# Designing a minibinder against a PemK-like toxin

The target is a PemK-like plasmid maintenance toxin from Pseudomonadota. Its binding site spans a helix, neighboring strands and a loop.

Target sequence: MLPTEPKVGWVFRYSYLWHWQHLEGREEGDKDRPALVLAIVETTEDGTPAVRVLPVTHTPPSDPGDAIEIPPATKRRLGLDDERSWIVLTESNRFVWPGPDVRPIDTETGYLGPLPPALFEEIKRRFVELARGQRHRATARSE

Starting binder, 74 residues: DERDEVEIKADAIRIAISDSGDNDDDTVREARSWVELLAEEVRSTDDPRVRRLLLKLLREVLAFIRRVEREAAA

In silico complex, binder last:
Amino acid sequence: MLPTEPKVGWVFRYSYLWHWQHLEGREEGDKDRPALVLAIVETTEDGTPAVRVLPVTHTPPSDPGDAIEIPPATKRRLGLDDERSWIVLTESNRFVWPGPDVRPIDTETGYLGPLPPALFEEIKRRFVELARGQRHRATARSE
Amino acid sequence: DERDEVEIKADAIRIAISDSGDNDDDTVREARSWVELLAEEVRSTDDPRVRRLLLKLLREVLAFIRRVEREAAA
């Protein structure tokens, strides 16, 4: 099932396009991965929302401020694998919801589930901090 | 792309303001801190397209502050 509406703070499966792939001229990511709906950023002319999403990776950050590790209990509740995972804060994708890159999953909502509120609040705080310091790379996704 | 960086700041401001909760004083304080940052970036950028986008964003934040202050006085 595809998630019909964006849910801020919720995790879904998505074909994330890394910024380096975008710079190479790619329009599609290599695989799907978990991603977080960080914010609803605007409504298009026809009334549909646009979102900013953050990717999840197994790659540890070089700088501890660049990503936040997802706790093991949260990973189990979301149905993620046993490998350590981080929500990356230094780049994002932006697109009109749901777009062609959102992947269906076998849940009632089309989402894996929400992050714990305290974790999501910290992610928002760190994103704002990185944006003030100009340490974030945005990628706009085409339809 | 420099336009994307201004858009990231716009989204960050929106997030920071919505996280200020119900306290108008904290919301205005947060927004004013962004005004200071944007004003400095307007003065320091050499790219007139980026300056124009920063000025637009700066005006939007100032308008938001005025709206909050007006409603708080009501």

Helix 1 of the binder lies across the target's V41, F127, V128 and A131, near R52 and R94, while helix 2 meets the target's R132 and Q134. Every structure and binding effect here is a computational prediction, with no experimental measurement behind it. Each mutant is built on the reference, the best design so far, and compared with it.

## Helix 1 against the target helix

K9→M on the binder lowers predicted affinity relative to the reference. The lysine only grazes the target's A131 and Q134, and methionine finds no steady partner. Elsewhere, binder D11 gains packing on target F127, while binder R14 loses its hydrogen bond to the target's V41 backbone. These shifts do not clearly explain the loss.

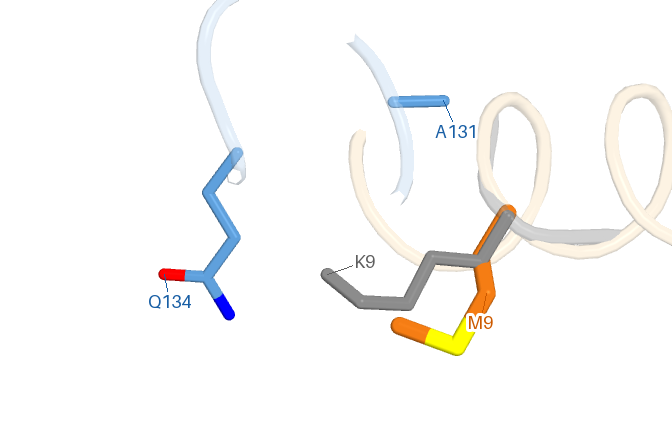
K9→M near target A131 and Q134, with the old side chain gray, the new one orange and target residues blue. Here and below, any dashes link polar atoms that lie close in one sampled model; the text goes by what most predictions agree on, which may be fewer bonds.

The predicted outcome for I8→L is a wash. Isoleucine packs against the target's F127, A131, H136 and A138; leucine trades A138 for R52, and binder D11 gains a salt bridge to target R94. Equal size and similar hydrophobicity probably make the exchange tolerable. The reference keeps isoleucine.

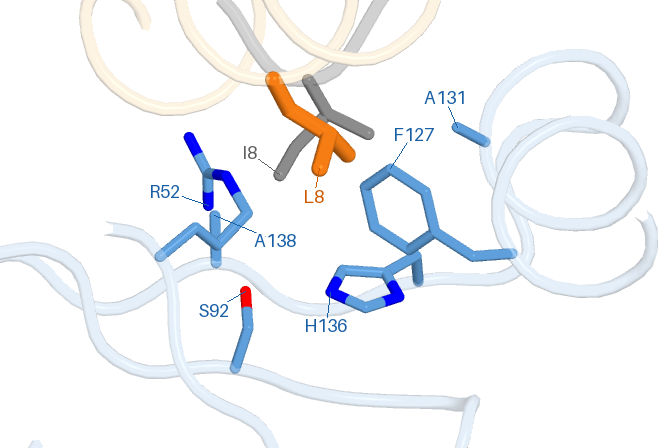
I8→L among target R52, F127, A131, H136 and A138.

Bearing A12→E, the binder is predicted to bind far less strongly. The alanine rests on target V128, and with glutamate the complex has no reliable placement. This close, nonpolar contact likely has room for neither a longer side chain nor a charge.

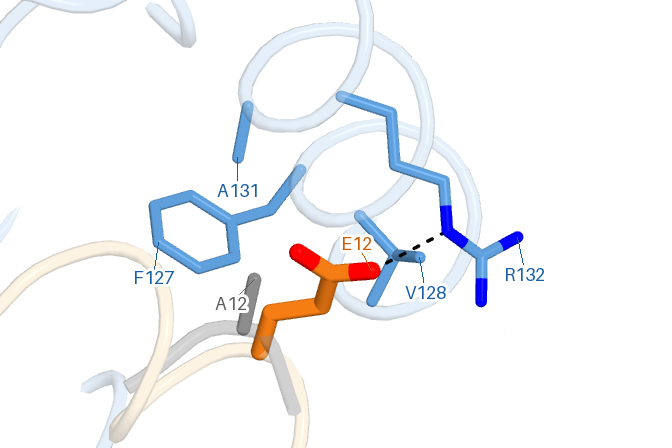
A12→E beside target F127, V128, A131 and R132.

## The polar rim

For S33→T/E41→D, computed binding is weaker than that of the reference. On helix 2, S33 hydrogen-bonds to target R132 and E41 to target Q134. Both bonds fade to glancing contacts, perhaps because threonine's branch alters the geometry and aspartate has less reach. Neither substitution can be blamed separately.

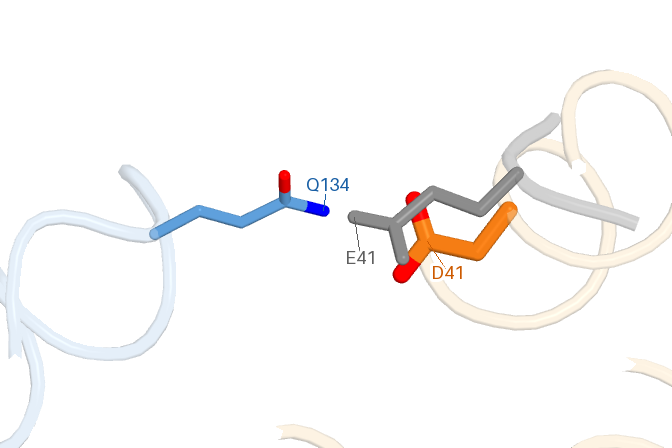
The E41→D substitution beside target Q134.

E41→N leaves predicted affinity level with the reference, and is not kept. Asparagine also gives up the hydrogen bond to target Q134, while binder K9 gains one to the target's A131 backbone. The Q134 bond thus seems dispensable, or at least replaceable.

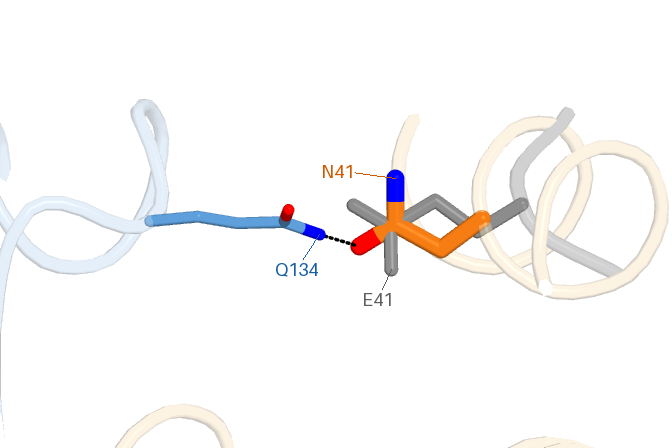
E41→N beside target Q134.

Back on helix 1, the modelled result for E5→M is no real change. Glutamate brushes the target's Q134 and R137, and methionine brushes only Q134. Binder K9 again bonds to the target's A131 backbone. Position 5 appears too peripheral to profit from a hydrophobic side chain, and it stays glutamate.

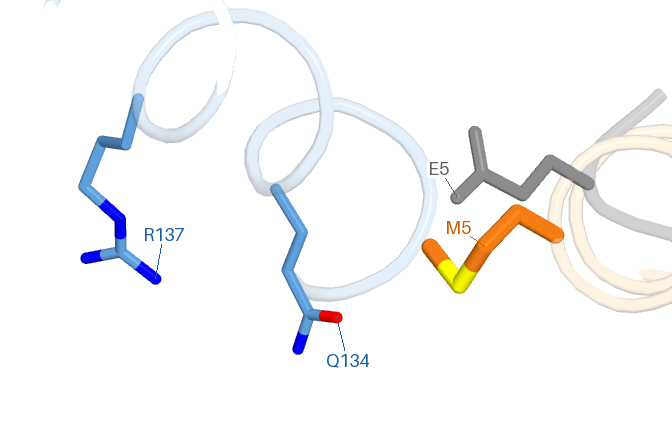
E5→M near target Q134 and R137.

With E30→Y, the binder is expected to bind much less strongly, and no dependable complex emerges. This helix 2 glutamate makes only slight contact with target R132, so direct contacts hardly explain so large a drop. Losing a negative charge near the arginine may matter, as may the ring's bulk.

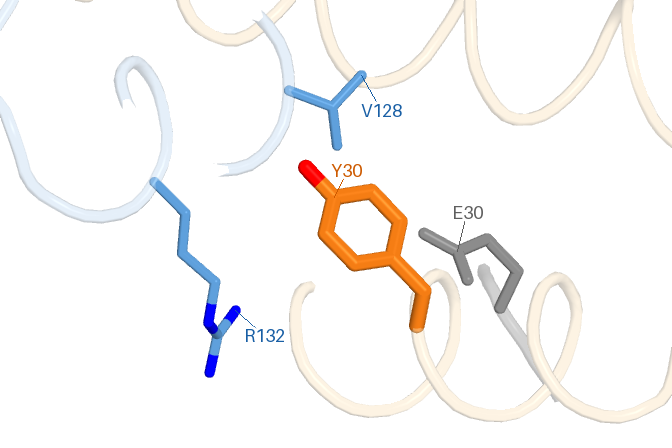
E30→Y near target V128 and R132.

## The pocket around F127

The I8→E mutant's predicted binding is far weaker than the reference's. Isoleucine's packing on the target's F127, A131, H136 and A138 gives way to an uncertain binding mode. Burying a carboxylate here probably costs more than the nearby target R52 can repay.

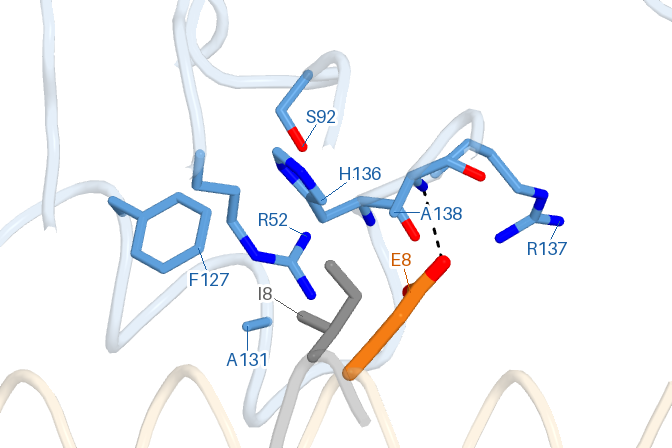
I8→E among target R52, F127, A131, H136 and A138.

D4→E/I8→E sharply reduces computed affinity. Binder D4 starts in faint contact with target A138, and the mutant again has no trustworthy placement. I8→E alone does as much damage, so the only lesson about position 4 is that lengthening its acid brings no rescue.

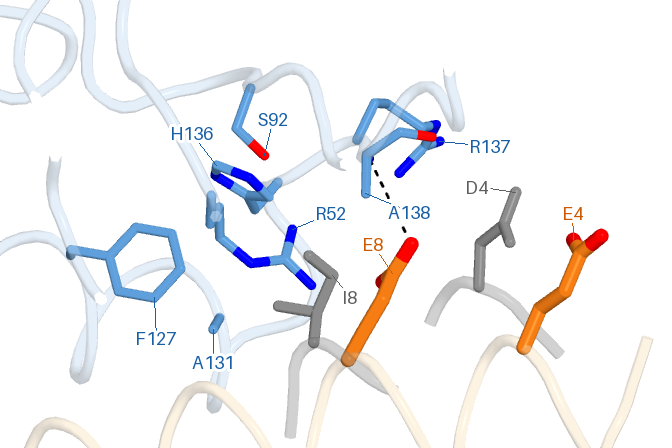
D4→E/I8→E with target R52, F127, H136 and A138.

For I8→V, the predicted outcome is a gain, and this mutant becomes the reference. Valine keeps the packing on target F127 and H136 but gives up A131 and A138, and binder R14 loses its bond to the target's V41 backbone. These losses do not explain an improvement; possibly the smaller nonpolar side chain lets the helix sit more comfortably.

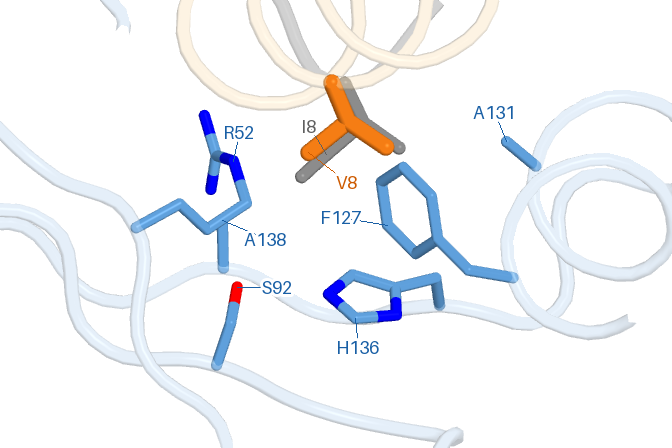
I8→V among target F127, A131, H136 and A138.

## The edges of the pocket

Carrying E5→D, the binder is predicted to bind with unchanged strength. Light contact with the target's Q134 and R137 becomes light contact with H136. The shorter acid apparently has little to gain or lose, and it is not adopted.

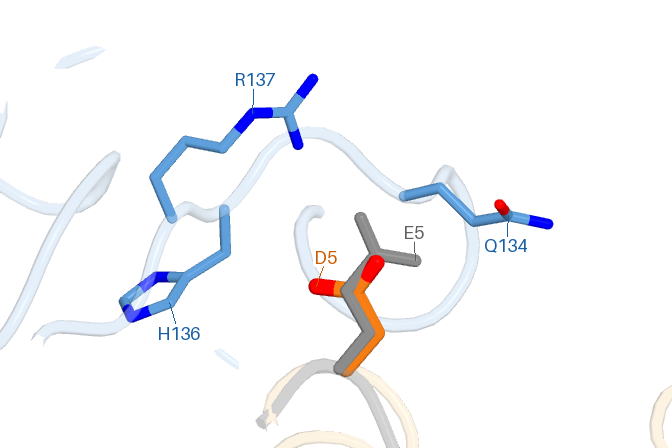
E5→D near target Q134, H136 and R137.

The E5→Q mutant's modelled binding is on par with the reference's, so glutamate stays. Glutamine just reaches target R137, and binder L37 stops packing on target R132. Like methionine, glutamine suggests that position 5 needs no charge.

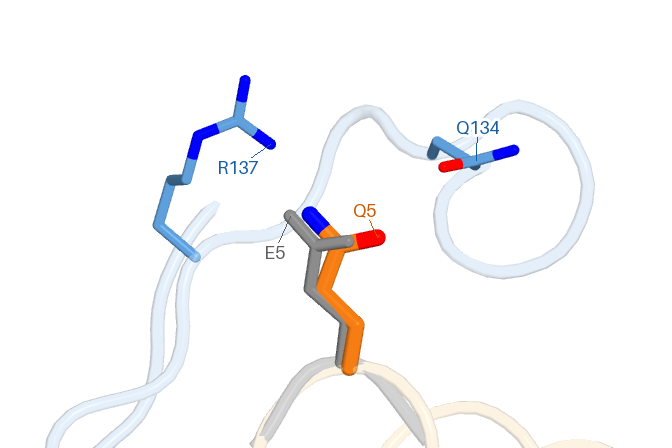
E5→Q near target Q134 and R137.

D11→S matches the reference in predicted affinity and is set aside. Aspartate packs on target V41 and forms a salt bridge with target R52; serine hydrogen-bonds to R52 and packs on target F127. Binder E7 adds a backbone hydrogen bond to R52 and packing on target R94. The salt bridge from position 11 therefore seems replaceable.

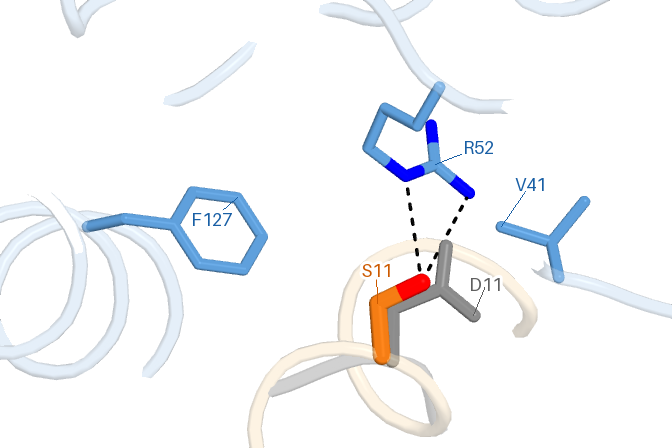
D11→S among target V41, R52 and F127.

## Along helix 1 and into the loop

The computed outcome for V8→F/R14→E is a loss. Phenylalanine packs on the target's R52, F127 and A131 but leaves H136, and position 14 loses its faint contact with target V41. Binder W34 gains packing on A131, while binder A12 comes off target V128. The ring may be lifting the helix, but its effect cannot be separated from the charge reversal.

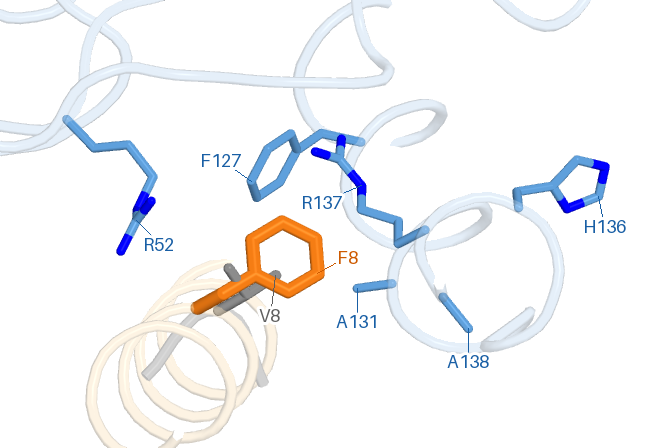
V8→F among target R52, F127, A131 and H136.

Bearing V8→S, the binder is expected to bind far less strongly. Valine's packing on target F127 and H136 dwindles to grazing contacts with these residues, R52 and A138. Binder A12 gains contact with F127, evidently without compensating. Serine is probably too small and polar for this pocket.

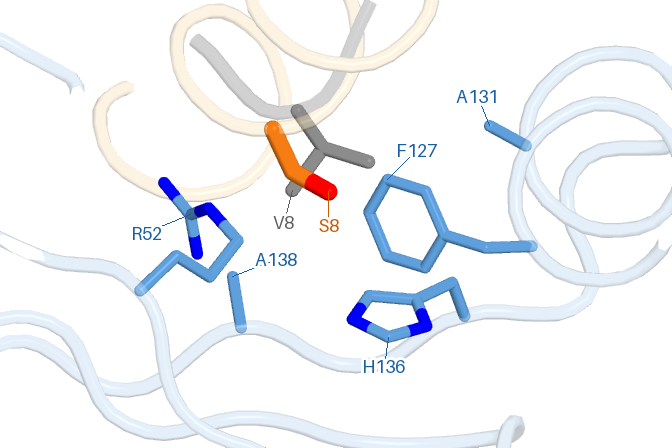
V8→S among target R52, F127, H136 and A138.

The D22→R mutant's predicted binding is stronger, making it the new reference. Neither residue at this loop position holds a steady contact with the target, and binder D19 loses its salt bridge to target K124. Contacts do not explain the gain. A less negative charge on this very acidic loop is one possible cause.

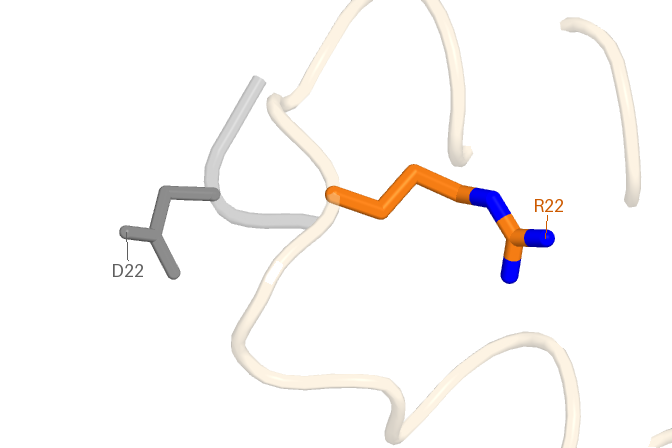
D22→R, with the old binder laid onto the new pose and no target residue close enough to draw.

K9→L/D11→L raises predicted affinity and is carried forward. Position 9 exchanges a faint contact with target Q134 for one with A131. At position 11, aspartate packs on target V41 and F127 and pairs with R52, whereas leucine packs on the target's L38, A39 and F127. Binder D4 takes up a salt bridge to R52 and packs on target A138, binder E7 packs on V41, and binder A16 leaves target V128. Leucine 11 plausibly suits this hydrophobic patch while another acid satisfies R52, but neither substitution is tested alone.

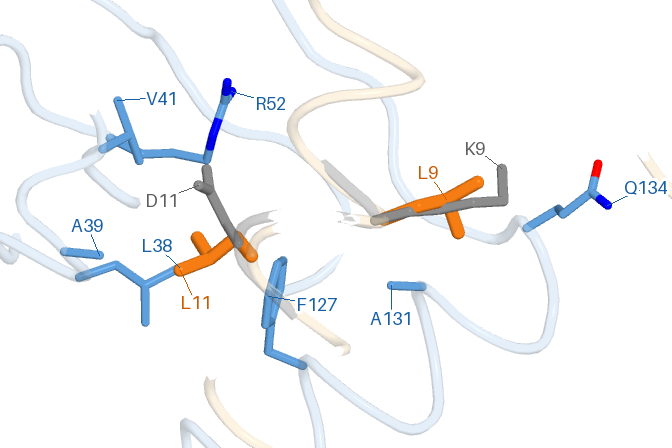
K9→L/D11→L with target L38, A39, V41, R52, F127 and A131.

## The assembled interface

The best design carries I8→V/K9→L/D11→L/D22→R. It is predicted to bind far better than the starting binder, with a confidently modelled interface.

Final binder: DERDEVEVLALAIRIAISDSGRNDDDTVREARSWVELLAEEVRSTDDPRVRRLLLKLLREVLAFIRRVEREAAA

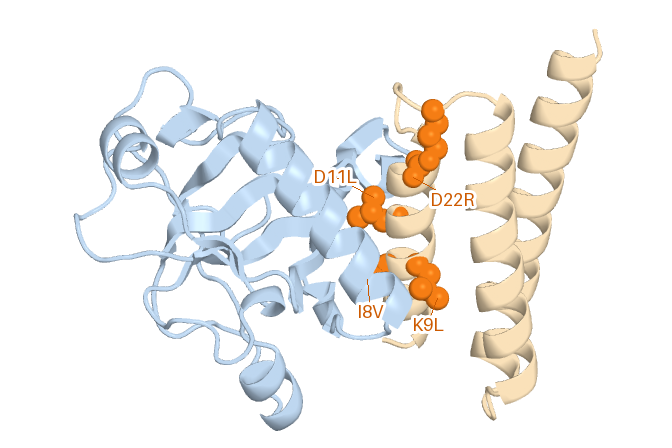
The whole final complex, with the target pale blue, the binder pale orange and side chains that differ from the start as orange spheres.

The predictions favor a nonpolar face on helix 1, centered on the target's F127 and V128. Binder position 8 does best with a compact hydrophobe: valine leads, with isoleucine and leucine workable. A12 and I15 cover target V128, and L11, introduced together with L9, reaches the target's L38 and A39.

Around this core, the favored design places its acids D4 and E7 against target R52, with E7 also pairing with target R94. Binder R14 bonds to the target's I40 backbone. On helix 2, E30, S33, W34 and L37 surround target R132 with a salt bridge, a hydrogen bond and packing. Binder position 5 is permissive, position 41 accepts asparagine, and arginine is preferred to aspartate at 22 for unclear reasons.

The predictions argue most strongly against glutamate at binder positions 8 and 12, serine at 8 and tyrosine at 30. They also disfavor K9→M and the pairs S33→T/E41→D and V8→F/R14→E.